Engineer: This site on the trp operon repressor from Polynucleobacter mixes greasy proline, tryptophan and leucine side chains with polar and charged ones. How does an antibody Fv cover the first kind while satisfying the second?

The target is: MNRFKAKNALIEILCSINQPSEMDYFLKQILTHAEIDDLLDRIRIYQNLACTNTPQRECAKILNVSISKVTRGASNLRKGNSKNYWKSKFPWADLADK

The starting Fv is: VH: EVQLVESGGGLVQPGGSLRLSCAASGFTVSKFSMSWVRQAPGKGLEWVATIRRGNGNTYYLDSVKGRFTISRDSSKNTLYLQMNSLRAEDTAVYYCAPEYEFSLRYWGQGTLVTVSS VL: DIQMTQSPSSLSASVGDRVTITCKASQNVSKYLAWYQQKPGKAPKTLIYLADELLTGVPSRFSGSGSGTDFTLTISSLQPEDFATYFCLQLDSPPRTFGQGTKVEIK

Computed backbone of the complex, before any changes:
Amino acid sequence: MNRFKAKNALIEILCSINQPSEMDYFLKQILTHAEIDDLLDRIRIYQNLACTNTPQRECAKILNVSISKVTRGASNLRKGNSKNYWKSKFPWADLADK
Amino acid sequence: EVQLVESGGGLVQPGGSLRLSCAASGFTVSKFSMSWVRQAPGKGLEWVATIRRGNGNTYYLDSVKGRFTISRDSSKNTLYLQMNSLRAEDTAVYYCAPEYEFSLRYWGQGTLVTVSS
Amino acid sequence: DIQMTQSPSSLSASVGDRVTITCKASQNVSKYLAWYQQKPGKAPKTLIYLADELLTGVPSRFSGSGSGTDFTLTISSLQPEDFATYFCLQLDSPPRTFGQGTKVEIK
Repeated sequence: MNRFKAKNALIEILCSINQPSEMDYFLKQILTHAEIDDLLDRIRIYQNLACTNTPQRECAKILNVSISKVTRGASNLRKGNSKNYWKSKFPWADLADK
Repeated sequence: EVQLVESGGGLVQPGGSLRLSCAASGFTVSKFSMSWVRQAPGKGLEWVATIRRGNGNTYYLDSVKGRFTISRDSSKNTLYLQMNSLRAEDTAVYYCAPEYEFSLRYWGQGTLVTVSS
Repeated sequence: DIQMTQSPSSLSASVGDRVTITCKASQNVSKYLAWYQQKPGKAPKTLIYLADELLTGVPSRFSGSGSGTDFTLTISSLQPEDFATYFCLQLDSPPRTFGQGTKVEIK
């Protein structure tokens, strides 16, 4: 299976999973522990950069991640013009316990 | 402050219709998966329907499929449950709740639907 | 469908007692289980999510444990305001299903 077909298969698999436990199992099967940690860092960085106006160096300090990861995340959001997309993925501030 | 107010319940004959409303404030309805849960008098809780955040895909309890329709109106920040072909077994208090962090997080006070001759 | 079976269906206990309620799933739901409290004539209130995560504002005498098929809600020192019915909910496999409830009565 070539990379184009593998990409299509991956997308179809992801779209077929509707249980959190199956998704957790799938991610643990297809990703190494280090890759999962990097993914979690990317999610935390995107949430902070899309949902707040925190300066990048402060973001790195608060999240305890490297400034290079934060800078790369900020660049990706700007290039893709995807801040609003990612902000929409993190609505949690609306429902945080108050 | 998060608030949910269900309304539209009442007495209806078998075969009749009602539309329930859930007016939400303190959060945007379309940003969260929203569910209806019902409780028959003296009975336990039963999930009825969900509308998914974002894409708006809908899911129903098998016994209500084809009779009930969950929907939302973003301009009014309101969730709806259209109930058609009502049966005596649909008699219950109906609650709405947002799904957050794998839980039905905040609940309204409910609205009573009574289906009887 | 995943059947959730709560035990016991009811119990009587005194103020200060340790109360334990169990919930058993007919198949593995990982940690995707929540606990609710409901007082007569009132809406349910969320206590615990992800099996063991206590919501902010819920008293620390409430705790949850378990993963897979067997889950426990514990009240370490029962208070008069804990007189209620308790429900578990699995959120792993559609359709979402509740346990039948456990009524806690104070002697």

Analyst: Every structure here, and every gain, loss or tie, is computed rather than measured. Numbering is sequential along each chain; H: and L: mark the heavy and light chains, and unprefixed residues are the target's. Initially, the light chain meets the stretch from Gln19 to Ser21, while the heavy chain mostly covers the tail around Leu95.

Engineer: How does L:Y32E+L:D92S stack up against the starting design?

Analyst: Far behind in predicted binding. Originally, L:Tyr32 in CDR-L1 rests against Pro20 and Ser21, while L:Asp92 in CDR-L3 hydrogen-bonds to Gln19 and to Ser21, including its backbone. The variant has no reliable pose. Losing the ring, the carboxylate or both may be responsible.

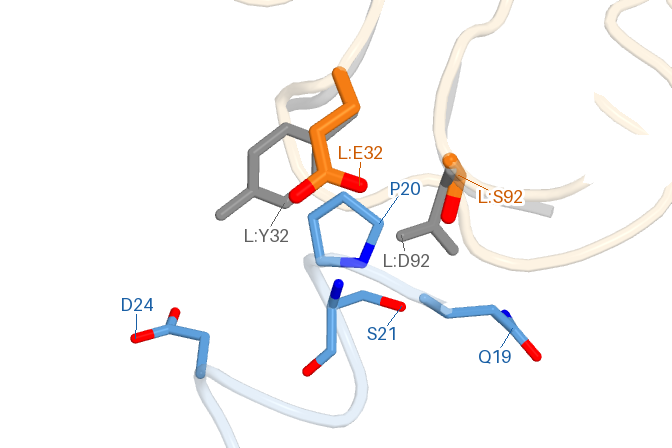
L:Y32E+L:D92S overlaid on the earlier pose near Gln19, Pro20, Ser21 and Asp24, with old side chains gray, new ones orange and target residues blue. The close-ups each come from a single predicted structure, whose polar contacts are dashed; the discussion ignores those that don't recur across predictions.

Engineer: Does H:K31S+H:E101R hurt binding?

Analyst: No, it is predicted to help, and this becomes the incumbent. In CDR-H1, H:Ser31 keeps the lysine's contact with Pro91 but gives up its salt bridge to Asp94. In CDR-H3, H:Glu101 has no stable partner, whereas arginine lies against Lys98 and hydrogen-bonds to its backbone. Some packing on Leu95 and Ser21 disappears elsewhere. A positive charge may suit this aspartate-bearing tail, though neither replacement is isolated.

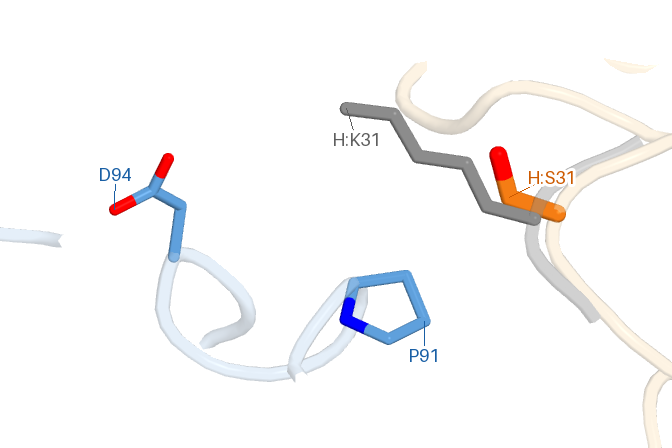
H:K31S beside Pro91 and Asp94.

Engineer: Suppose H:F27L+H:Y106N were present. Would the Fv be a poorer binder?

Analyst: No, a better one in the prediction, so both are carried forward too. In CDR-H1, H:Leu27 only grazes Leu95, as the phenylalanine does. In CDR-H3, H:Tyr106 brushes Leu95 and Asp97, while asparagine makes no lasting contact. H:Ser31 also stops packing against Pro91. These contacts do not explain the gain.

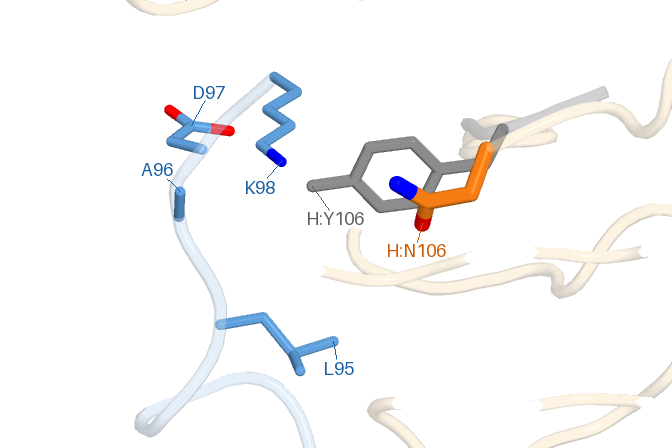
H:Y106N near Leu95, Ala96, Asp97 and Lys98.

Engineer: Consider H:R101Y+L:Y32A. Does it raise, lower or preserve binding?

Analyst: It lowers predicted binding sharply. In the incumbent, H:Arg101 now leans on Trp92; tyrosine keeps that contact and adds a hydrogen bond. L:Ala32, however, leaves Pro20 and Ser21, although L:Ser93 settles against Gln19. A methyl group probably cannot substitute for a ring lying against proline, but losing arginine may also cost something.

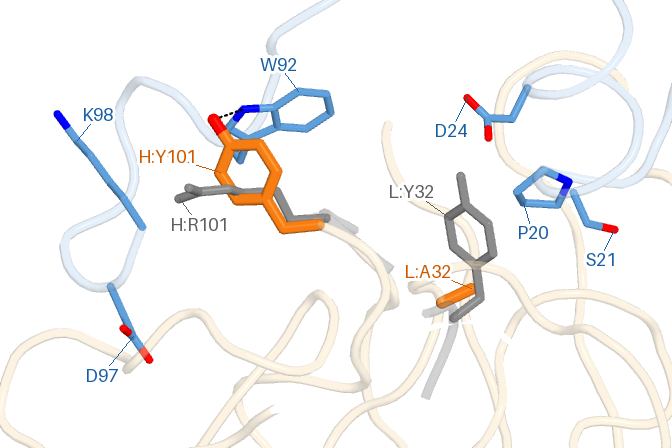
H:R101Y+L:Y32A with Pro20, Ser21, Asp24, Trp92, Asp97 and Lys98.

Engineer: What does H:G26R+L:T56R do to the strength of the complex?

Analyst: Nothing notable in the prediction, so the incumbent stays. H:Arg26 in CDR-H1 skims Leu95 just as glycine does. In CDR-L2, the faint contact of L:Thr56 with Lys98 vanishes with arginine. Positive charge at these edges apparently finds no partner.

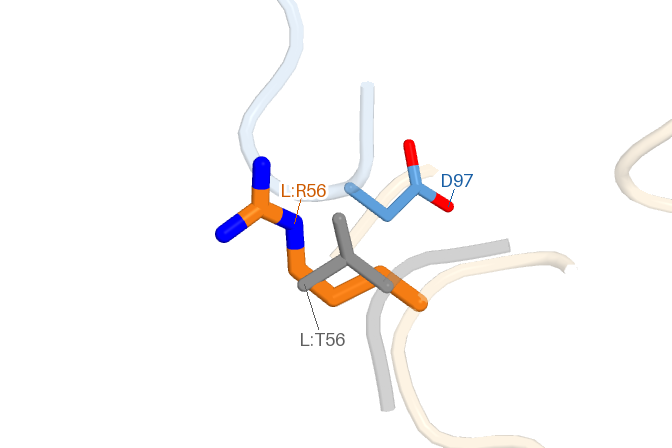
L:T56R near Asp97.

Engineer: With H:R101G+L:Y49F, is binding tightened or loosened?

Analyst: Greatly loosened, by the look of the model, which finds no dependable pose. Glycine removes the side chain lying on Trp92 and may make CDR-H3 floppier. Framework residue L:Tyr49 has no steady target contact, so any cost of deleting its hydroxyl would presumably be indirect.

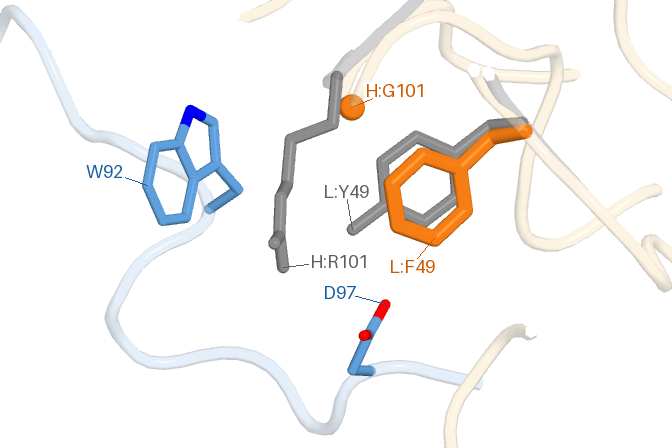
H:R101G+L:Y49F overlaid on the earlier pose near Trp92 and Asp97.

Engineer: How does L:Y49P+L:D92R compare with the incumbent?

Analyst: It is predicted to fall far behind, with no trustworthy pose. Arginine replaces the compact hydrogen-bond acceptor facing Gln19 and Ser21 with a long, positive donor. Proline could separately distort the framework strand.

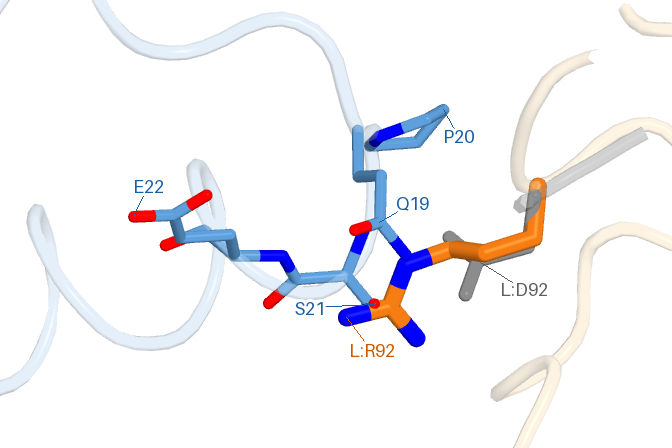
L:D92R overlaid on the earlier pose near Gln19, Pro20, Ser21 and Glu22.

Engineer: Does L:Y32N+L:S93E hurt binding?

Analyst: Yes, badly, according to the prediction, and the pose is unresolved. Asparagine lacks the broad face that L:Tyr32 presents to Pro20 and Ser21. L:Ser93 only brushes Gln19, but glutamate there adds negative charge beside L:Asp92, which may contribute.

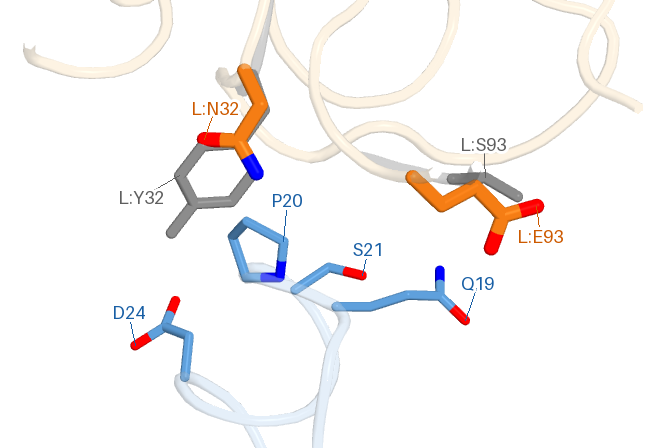
L:Y32N+L:S93E overlaid on the earlier pose near Gln19, Pro20, Ser21 and Asp24.

Engineer: Suppose the Fv carried H:R53L+L:D92L. Would it bind more poorly?

Analyst: Yes, much more poorly in the model. L:Leu92 still touches Ser21, but its hydrocarbon side chain cannot hydrogen-bond, and L:Tyr32 slips off Ser21. In CDR-H2, leucine loses the glancing contacts of H:Arg53 with Ser88, Lys89 and Pro91. The missing hydrogen bonds seem the likelier cause.

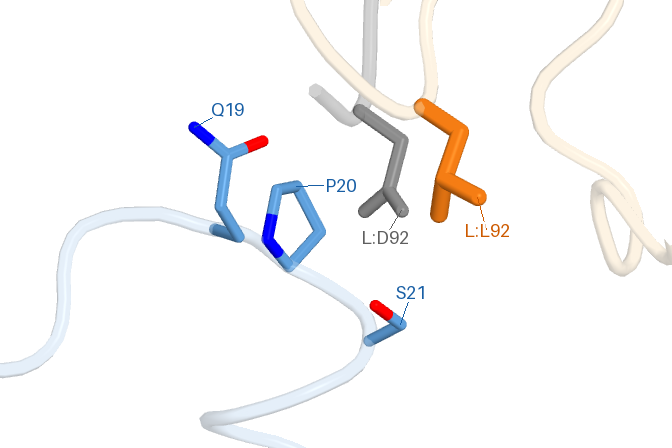
L:D92L beside Gln19, Pro20 and Ser21.

Engineer: Consider L:L91N+L:D92Y. Is binding raised, lowered or preserved?

Analyst: Lowered, the prediction says. L:Asn91 grazes Pro20 as leucine does. L:Tyr92 packs against Pro20, Ser21 and Asp24, hydrogen-bonding to Asp24 and, through its backbone, to Ser21. H:Arg52 and L:Pro94 also gain contacts. Yet the aspartate's bond to Gln19 is gone and L:Tyr32 loses its packing, so the new contacts apparently do not repay those they displace.

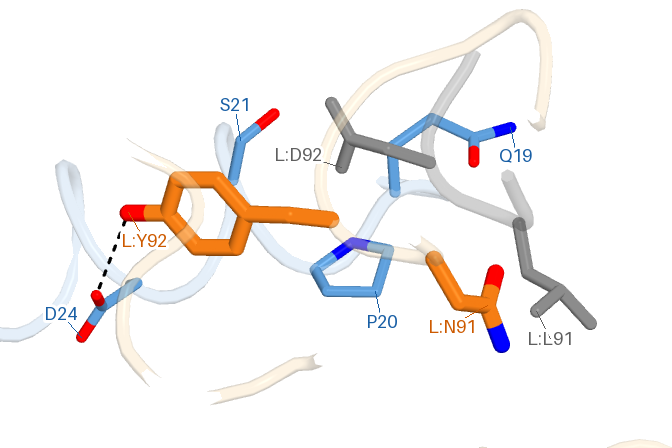
L:L91N+L:D92Y with Gln19, Pro20, Ser21 and Asp24.

Engineer: What does H:F32Y+L:L91Y do to the complex?

Analyst: It is expected to weaken it severely, and no convincing pose emerges. H:Phe32 in CDR-H1 sits against Pro91, Trp92 and Leu95, where an added hydroxyl might be buried without a partner. L:Leu91 scarcely reaches Pro20, but a larger ring could crowd neighbouring loops.

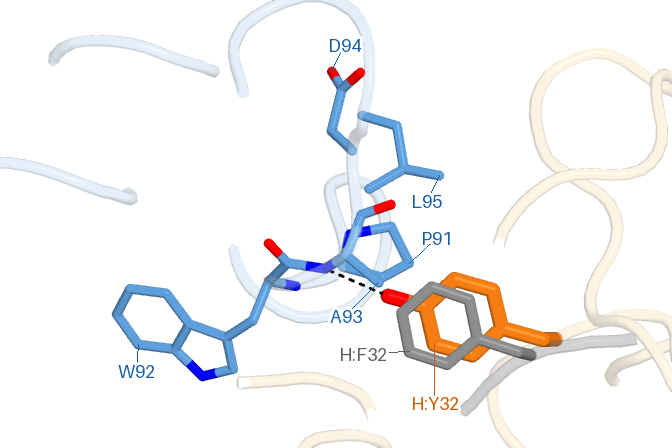
H:F32Y beside Pro91, Trp92, Ala93, Asp94 and Leu95.

Engineer: Does H:Y100A+H:R101E tighten or loosen binding?

Analyst: It loosens it, going by the model. H:Tyr100 spans Trp92 and Leu95, while alanine reaches only Trp92. The restored H:Glu101 loses arginine's contact with Trp92. Both changes plausibly leave this hydrophobic patch less covered.

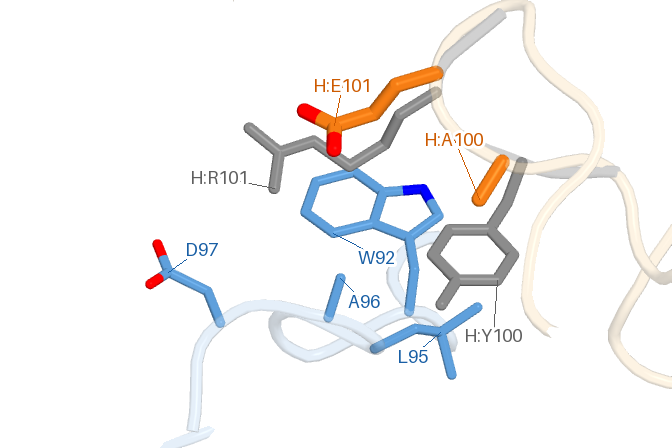
H:Y100A+H:R101E near Trp92, Leu95, Ala96 and Asp97.

Engineer: Where does H:R101Y+L:Y32S stand against the incumbent?

Analyst: Far behind in computed binding. H:Tyr101 preserves packing on Trp92, but L:Ser32 leaves Ser21 and only just reaches Pro20. L:Ser93 gains packing and a hydrogen bond with Gln19, evidently too little compensation. The lost ring is again a suspect, though H:Tyr101 never appears without that loss.

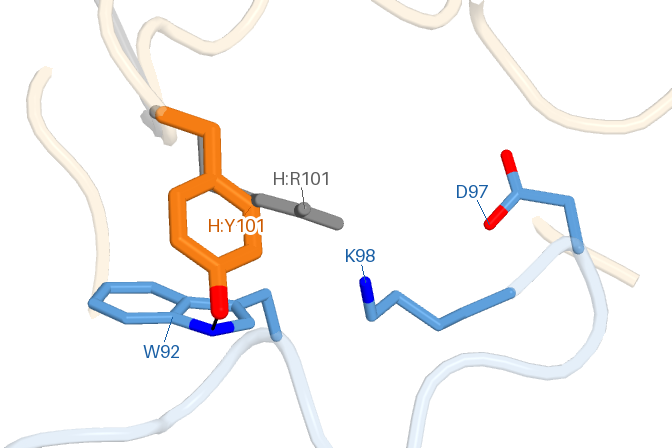
H:R101Y near Trp92, Asp97 and Lys98.

Engineer: Does L:Y32D+L:P94H hurt binding?

Analyst: Yes, the predicted loss is large, with no settled pose. Aspartate puts a small, charged group where the ring covers Pro20 and Ser21. L:Pro94 has only a slight contact with Gln19, but replacing it could reshape CDR-L3.

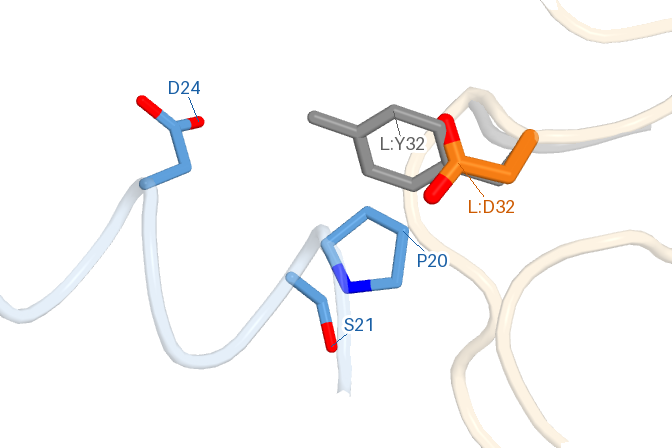
L:Y32D overlaid on the earlier pose near Pro20, Ser21 and Asp24.

Engineer: Suppose H:S31H+H:R53V were present. Would the binder be poorer?

Analyst: No, it is predicted to be about as good, and the incumbent stays. H:His31 brushes Pro91 as serine does, while H:Val53 drops arginine's light contacts with Ser88, Lys89 and Pro91. That tolerance suggests L:D92L was the costlier half of H:R53L+L:D92L.

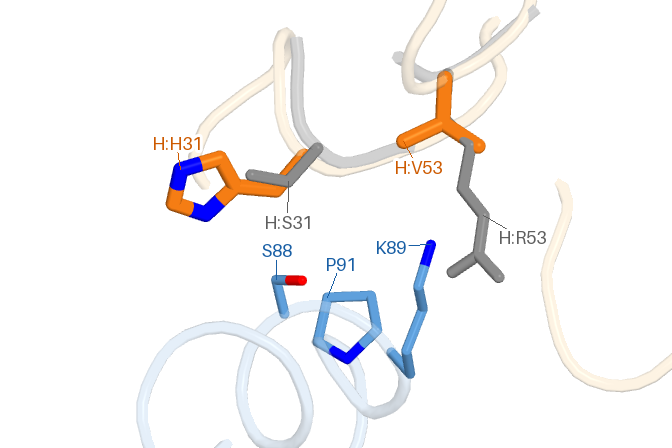
H:S31H+H:R53V near Ser88, Lys89 and Pro91.

Engineer: Which design comes out best overall?

Analyst: The one carrying H:F27L+H:K31S+H:E101R+H:Y106N. Its predicted binding is far better than the starting design's, with moderate confidence in the modelled interface.

Its sequence is: VH: EVQLVESGGGLVQPGGSLRLSCAASGLTVSSFSMSWVRQAPGKGLEWVATIRRGNGNTYYLDSVKGRFTISRDSSKNTLYLQMNSLRAEDTAVYYCAPEYRFSLRNWGQGTLVTVSS VL: DIQMTQSPSSLSASVGDRVTITCKASQNVSKYLAWYQQKPGKAPKTLIYLADELLTGVPSRFSGSGSGTDFTLTISSLQPEDFATYFCLQLDSPPRTFGQGTKVEIK

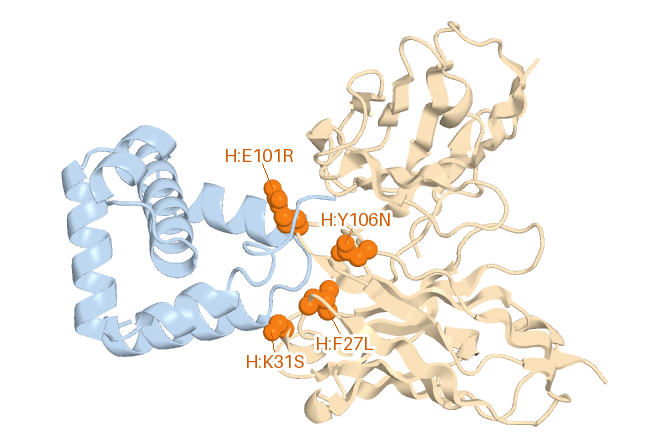
The final complex, with the target pale blue, the binder pale orange and side chains differing from the start as orange spheres.

Engineer: So what does this target want from a binder?

Analyst: The predictions favor holding two patches. At the first, they favor aromatic L:Tyr32 against Pro20 and Ser21, H:Phe102 against Pro20, and a compact acceptor, L:Asp92, for Gln19 and Ser21. At the second, they favor broad hydrophobic cover of Pro91, Trp92 and Leu95 by H:Phe32 and H:Tyr100, with H:Val2 on Leu95 and the long H:Arg101 on Trp92. Peripheral H:26, H:31, H:53 and L:56 seem tolerant, and the starting salt bridge to Asp94 looks dispensable.

They argue against small or acidic residues at L:32, replacing L:Asp92, stripping the side chains at H:100 and H:101, and gaining contacts by displacing central ones. Since every replacement comes paired, these individual preferences remain inferences.